# Point mutations in a minibinder against a ClbS/DfsB family protein

The target was a ClbS/DfsB family four-helix bundle protein from an unclassified Burkholderia.

Target sequence: MAIPQTRQELLDAIRTTYEKLAADLAGVPPERAREATLEGHARGTRMSAADLVAYLIGWNQLVLKWCDASAHGRPVDFPDTGYKWNELGRLAQKFYADHAHDDYPGLLHRFADVHARIVSLVERETDESLYGARWYEKYTLGRMIQFNTSSPYANARARLRKWKKAHGIT

Starting binder sequence: ELTEEELDAMLDELDEEMEELEQGDDDDDDDDDDAIRAWDSARELMWYLMMLLYELRRRQRRRRRRRRR

Modelled complex:
């Protein structure tokens, strides 16, 4: 998928990658959603399909948090308050724990909700605000959103499809 | 030890690698493992290097001085 360079391209990427992923997630039986047999994002770990969804919700929520703080002229704690960029394994575990008691249909509904809020966030931006200047270190706002939405959605779908094949889920 | 210039150069190289991986054919299922791992690895390293760059710039602001190495 081409790298978005406009607001509309970013919206299209986010929507398209979400729709493909959501369709594949819906094919996972709820009783199998907590099987911890996917390769985790942290080296040497395992996760479930539900953990994968919780991970994506967590990153999408961070994007919303970053943009809210930035819009109000407040400092942003990257990647999150109490976490450094070299602690992404610890952060992933927090995301899993935040949703450990959600049933799978409820978790998918939460993912659809945060995705809708991401779309609304981008709809309120412009080509200039998304791509006209660096926003975090060397990256534009549009690239930072894409890094934590459409790109992870696509990677998650590839990971999920591999898992479905390996475990006989159609 | 990495300088600000070296970190920027490494981040530019990683950004190019990630752009290549993200521009790949979405519908091609061959070698999914390699693409999944390459993207994860590049993303983890990119954020690590961003952390180092952030810390270096923060130290420079606090010192308010020029320094030679």
């Amino acid at each position: 998928m081409a790298i978005p360079q406009t607001r509309q391209e970013l919206l299209d990427a986010i929507r398209t990658t979400y729709e493909k992923l959501a369709a594949d997630l819906a094919g996972v039986p709820p009783e199998r959603a907590r099987e911890a047999t996917l390769e985790g994002h942290a080296r040497g770990t395992r996760m479930s399909a539900a953990d994968l969804v919780a991970y994506l919700i967590g990153w999408n929520q961070l994007v919303l948090k970053w943009c809210d703080a930035s819009a109000h002229g407040r400092p942003v704690d990257f990647p999150d308050t109490g976490y450094k960029w070299n602690e992404l394994g610890r952060l992933a575990q927090k995301f899993y724990a935040d949703h450990a008691h959600d049933d799978y249909p409820g978790l998918l509904h939460r993912f659809a909700d945060v995705h809708a809020r991401i779309v609304s966030l981008v709809e309120r931006e412009t080509d200039e605000s998304l791509y006209g200047a660096r926003w975090y270190e060397k990256y534009t706002l549009g690239r930072m959103i894409q890094f934590n939405t459409s790109s992870p959605y696509a990677n998650a779908r590839a990971r999920l499809r591999k898992w479905k094949k390996a475990h006989g889920i159609t | 030890e990495l300088t600000e210039e070296e970190l920027d150069a490494m981040l530019d190289e990683l950004d190019e690698e990630m752009e290549e991986l993200e521009q790949g054919d979405d519908d091609d299922d061959d070698d999914d493992d390699d693409a999944i791992r390459a993207w994860d690895s590049a993303r983890e390293l990119m954020w690590y290097l961003m952390m180092l760059l952030y810390e270096l710039r923060r130290r420079q602001r606090r010192r308010r001085r020029r320094r030679r190495r």

All structures and binding outcomes were computational predictions, and none came from measurement.

## 1. Mutant M50->L

Binder M50, in helix 2, rested against target Y136, E137 and Y139. Set against the starting design, the M50->L mutant was predicted to bind about the same, and it was not kept. Leucine reached the same residues, while binder R43 gained a hydrogen bond to target Y55. Either hydrophobic side chain appeared adequate for this patch.

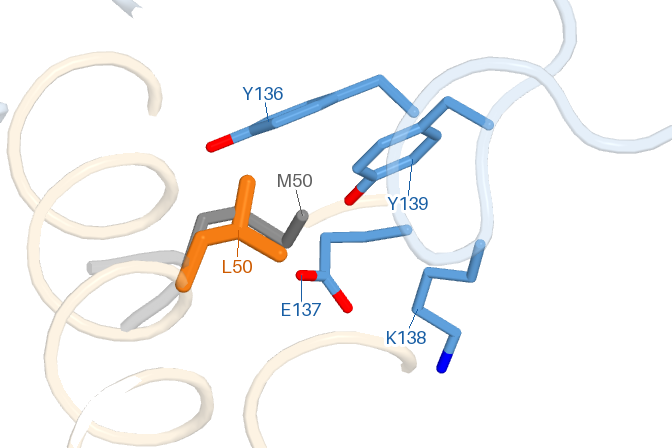
M50->L beside target Y136, E137, K138 and Y139, with the old side chain gray, the new one orange and target residues blue. The close-ups each come from a single predicted structure, whose polar contacts are dashed; the description keeps to bonds found in a majority of the models.

## 2. Mutant R43->W

Binder R43, in helix 2, hydrogen-bonded to target N148 and the backbone of F147. Next to the starting design, the R43->W mutant was predicted to bind better, and it became the current lead. Tryptophan gave up N148, retained the backbone bond and packed against target W59 and L88. Its indole probably suited the site by combining a hydrogen-bond donor with a broad nonpolar face.

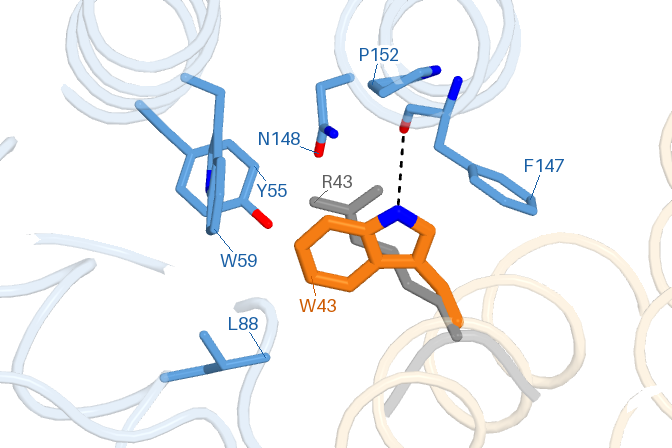
R43->W among target Y55, W59, L88, F147, N148 and P152.

## 3. Mutant W43->F

Binder W43 contacted target W59 and L88 and bonded to the F147 backbone. With W43->F, the binder ended up with weaker predicted binding, so tryptophan stayed. Phenylalanine preserved the packing, but its ring had no donor for the backbone bond. This suggested that aromatic contact alone supplied only part of tryptophan's contribution.

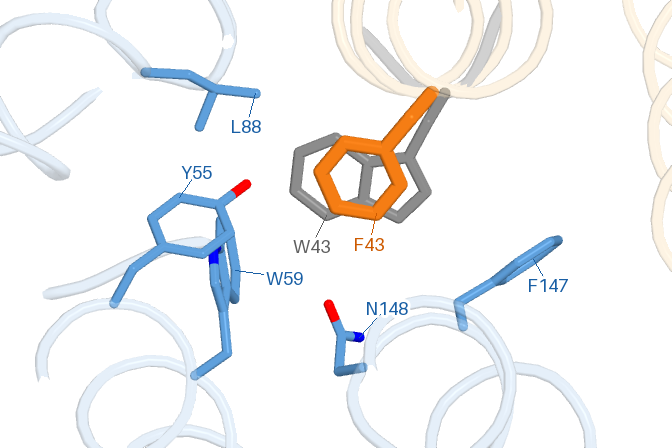
W43->F with target Y55, W59, L88, F147 and N148.

## 4. Mutant E19->R

Binder E19, in helix 1, lay against target I3. After E19->R, the binder was expected to bind as before, and the current lead stood. Arginine also touched I3, while binder E22 lost its backbone hydrogen bond to target M1. Tolerance of the charge reversal suggested that the I3 contact used the aliphatic stretch common to both side chains.

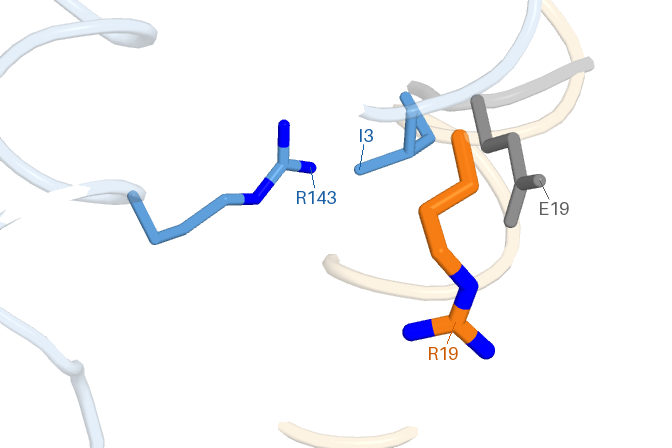
E19->R near target I3 and R143.

## 5. Mutant D33->E

Binder D33, in helix 2, packed against target K162 and formed a salt bridge with it. Compared with the current lead, the D33->E mutant had similar computed affinity and was set aside. Glutamate maintained these interactions but came close to the like charge of target E39. The extra length apparently offered nothing where aspartate already reached its partner.

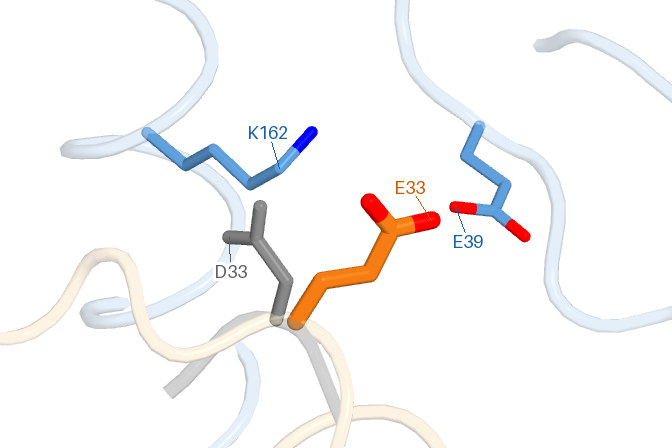
D33->E with target E39 and K162.

## 6. Mutant D15->E

Binder D15, in helix 1, formed a salt bridge with target R143. Next to the current lead, the D15->E mutant was modelled as binding better, and the mutation was carried forward alongside W43. Glutamate held the bridge and added packing against target Y139, while binder D26 gained a backbone hydrogen bond to target R157. The longer side chain may have fitted more comfortably between the tyrosine and the arginine.

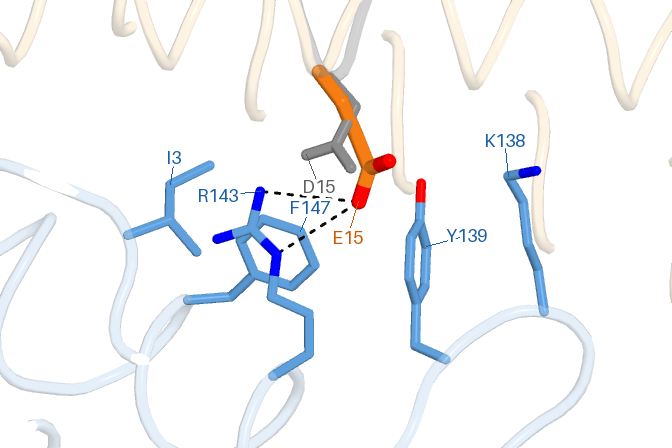
D15->E among target I3, K138, Y139, R143 and F147.

## 7. Mutant W47->G

Binder W47, in helix 2, nestled among target W85, L88, Y136, M144 and F147. With W47->G, predicted binding ended up about as strong as before, and the current lead retained tryptophan. Glycine only grazed target W85, N86 and L88, and binder W43 lost its backbone bond to target F147. Binder E22 gained a salt bridge to target R143, but the contacts did not readily explain why removing so much packing was tolerated.

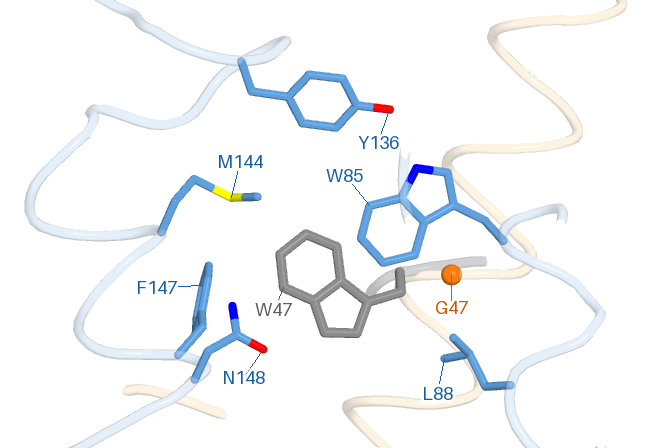
W47->G with target W85, L88, Y136, M144, F147 and N148.

## 8. Mutant D26->E

Binder D26, late in helix 1, had a salt bridge to target K20 and a backbone hydrogen bond to target R157. After D26->E, the binder was predicted to bind much as before, and the mutation was dropped. Glutamate preserved the bridge but not the hydrogen bond, which therefore seemed to contribute little.

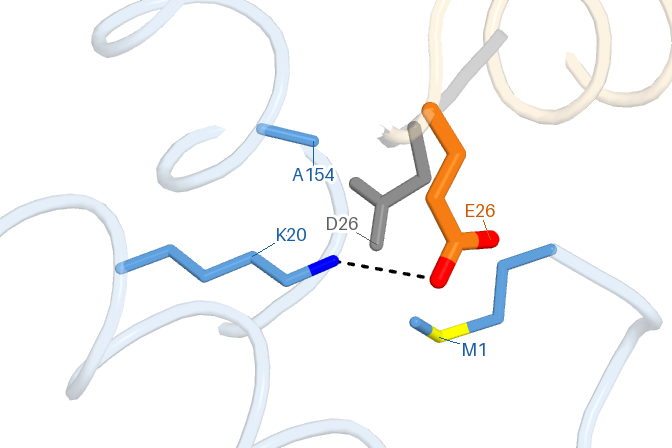
D26->E near target M1, K20 and A154.

## 9. Mutant E22->H

Binder E22, in helix 1, hydrogen-bonded to target S151 and, backbone to backbone, to target M1. Set against the current lead, the E22->H mutant showed about the same predicted affinity and was not adopted. Histidine simply leaned on S151. Elsewhere, binder E19 paired with target R143 and binder D40 bonded to target N155, possibly offsetting the lost polar contacts.

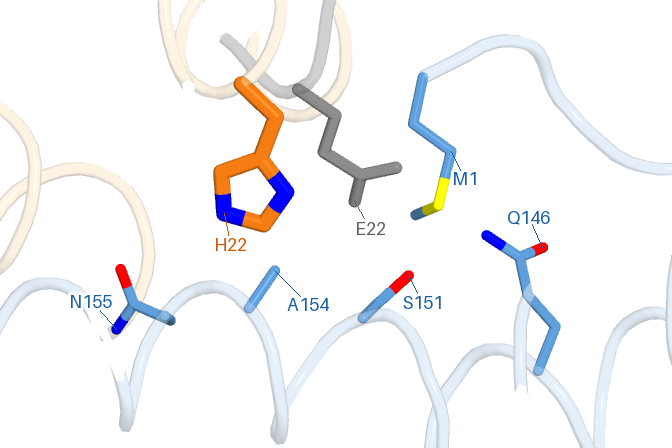
E22->H with target M1, Q146, S151, A154 and N155.

## 10. Mutant E15->I

Binder E15 touched target Y139 and paired with target R143. Next to the current lead, the E15->I mutant was predicted to bind far worse and was rejected. Isoleucine packed against target Y139 and F147, binder E19 took over the R143 bridge, and binder Y54 lost contact with target E137. A side chain branched so near the backbone may have fitted poorly, although the contacts alone did not account for the size of the decline.

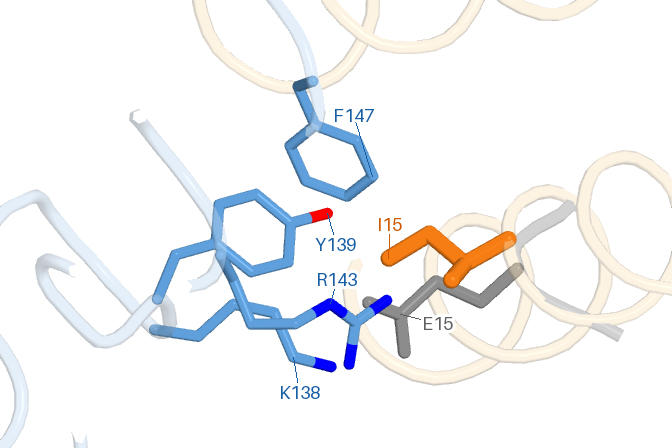
E15->I beside target K138, Y139, R143 and F147.

## 11. Mutant D27->E

Binder D27, at the end of helix 1, formed a salt bridge with target K20. With D27->E, computed binding ended up essentially unchanged, and the current lead stood. Glutamate made no lasting contact with the target, and binder D26 lost its backbone bond to target R157. Both interactions were apparently dispensable.

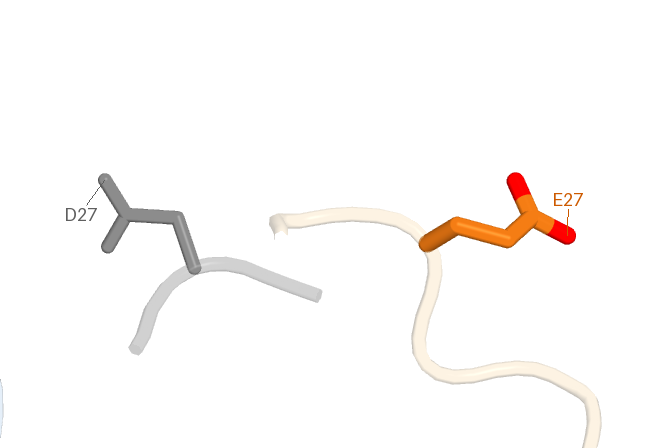
D27->E with the old binder superimposed on the new pose and no target residue near enough to draw.

## 12. Mutant D25->H

Binder D25, in helix 1, had no consistent contact with the target. After D25->H, the binder was expected to bind more tightly, and this mutant, which also carried E15 and W43, became the current lead. Histidine hydrogen-bonded to target N155 and lay against N155 and A158. Binder D40 also bonded to N155, whereas binder D26 and D27 let go of target K20. The gain probably came from giving an idle position a ring able both to pack and to hydrogen-bond.

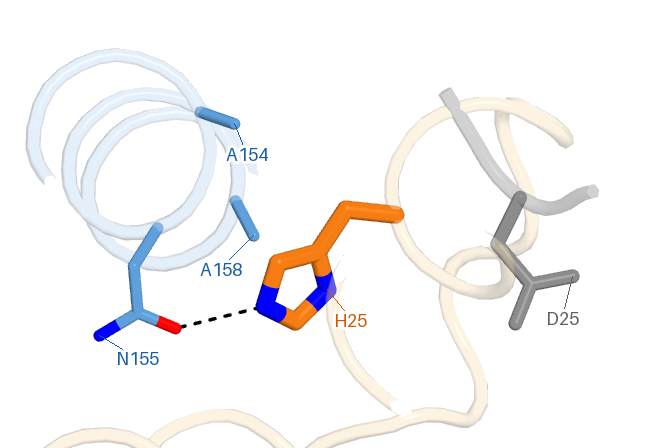
D25->H with target A154, N155 and A158.

## 13. Mutant E15->P

In the current lead, binder E15 contacted target Y139 and F147, hydrogen-bonded to Y139 and paired with R143. Compared with that design, the E15->P mutant was predicted to bind about equally well, and it was not kept. Proline retained only the packing, while binder L11 gained packing and a backbone hydrogen bond to target Y139. These additions may have compensated, despite proline's tendency to disturb helices. Loss of the salt bridge alone was thus unlikely to explain the isoleucine result.

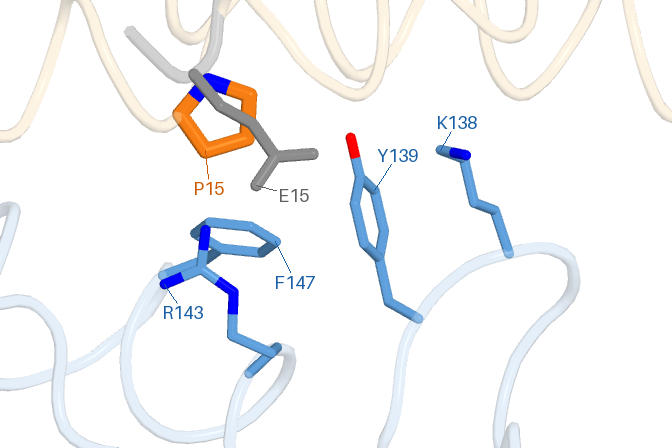
E15->P beside target K138, Y139, R143 and F147.

## 14. Mutant M46->F

Binder M46, in helix 2, sat against target Y139 and F147. Next to the current lead, the M46->F mutant was modelled as binding worse, so methionine stayed. Phenylalanine touched the same residues, but binder M18 lost its packing against F147, binder W43 its bond to the F147 backbone, and binder I36 its backbone bond to target N155. The rigid ring probably displaced neighbours that flexible methionine had accommodated.

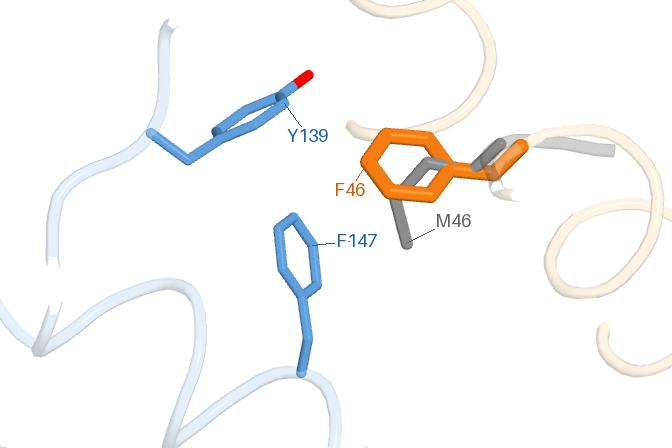
M46->F with target Y139 and F147.

## 15. Mutant W43->V

Binder W43 rested on target W59 and bonded to the target F147 backbone. With W43->V, predicted binding ended up far weaker, and the mutation was rejected. Valine made no sustained target contact, binder E15 lost its hold on target Y139, and binder D8 lost its bridge to target K138. Valine was presumably too short to supply either the packing that phenylalanine offered or the reach that let arginine hydrogen-bond.

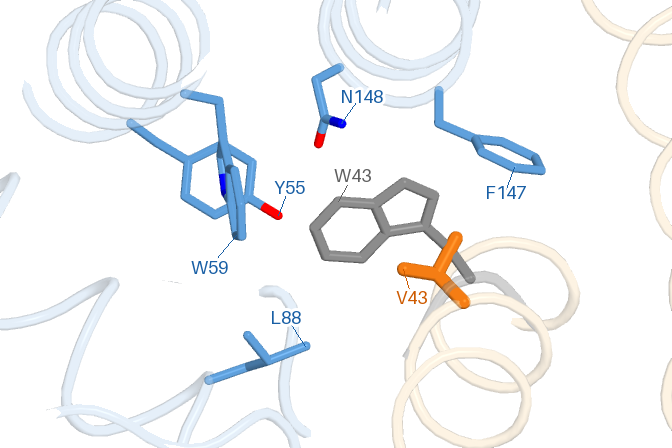
W43->V among target Y55, W59, L88, F147 and N148.

## 16. Mutant D26->E in the H25 background

With H25 in place, binder D26 hydrogen-bonded to the backbone of target M1. After D26->E, the binder was expected to bind as before, and the current lead was unchanged. Glutamate kept the bond and added packing against M1. Extra contact with a potentially mobile chain terminus seemed to be worth little.

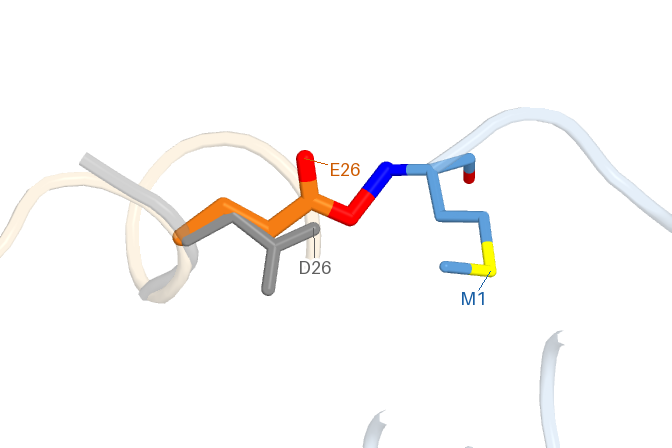
D26->E beside target M1.

## 17. Mutant D26->S

This mutation shortened binder D26, the partner of the target M1 backbone, and removed its charge. Set against the current lead, the D26->S mutant had similar predicted affinity and was not adopted. Serine exchanged M1 for a backbone hydrogen bond to target R161, while binder D27 engaged target R157 and R161. This end of helix 1 appeared able to switch partners at little cost.

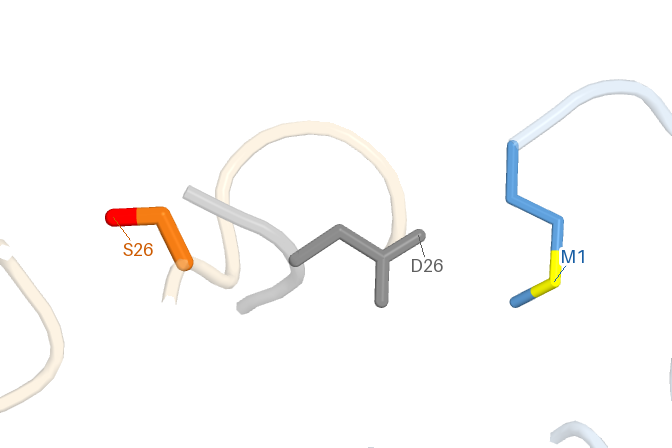
D26->S near target M1.

## Final design and target preferences

The best design was mutant 12, combining R43->W, D15->E and D25->H. It was predicted to bind far better than the starting design, and its interface was modelled with confidence.

Final binder sequence: ELTEEELDAMLDELEEEMEELEQGHDDDDDDDDDAIRAWDSAWELMWYLMMLLYELRRRQRRRRRRRRR

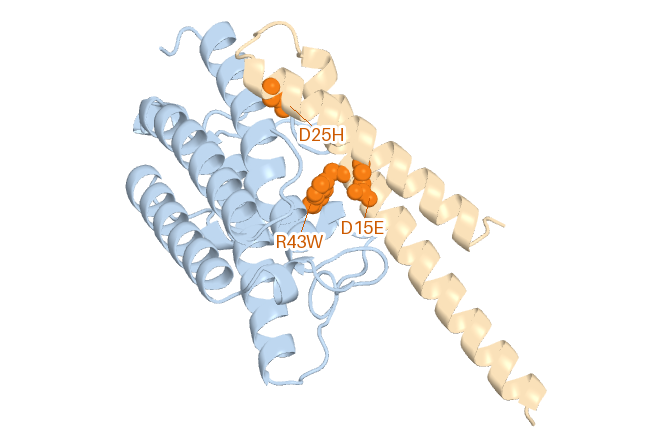
The final complex, with the target pale blue, the binder pale orange and the mutated side chains E15, H25 and W43 as orange spheres.

The predictions favored side chains that combined packing with a polar interaction. At binder position 43, this meant tryptophan, reaching target W59 and the F147 backbone. At position 25, it meant histidine against target N155 and A158. At position 15, glutamate spanned target Y139 and R143 and outperformed aspartate, although the proline result indicated that charge was not essential.

Around these positions, binder M18, M46, W47 and M50 covered the target's aromatic surface, and binder W39 lay over target S151, P152 and N155. Acidic binder residues met basic target residues: D8 and D12 with K138, D28 and D30 with R161, D33 with K162, and D40 with R159. Most of these contacts were not tested individually, and the tolerance of glycine at binder position 47 cautioned against equating extensive contact with importance.

Mutations at binder positions 19, 22, 26, 27, 33 and 50 made little predicted difference. The predictions favored avoiding phenylalanine and especially valine at position 43, avoiding isoleucine at position 15, and keeping flexible methionine rather than phenylalanine at position 46.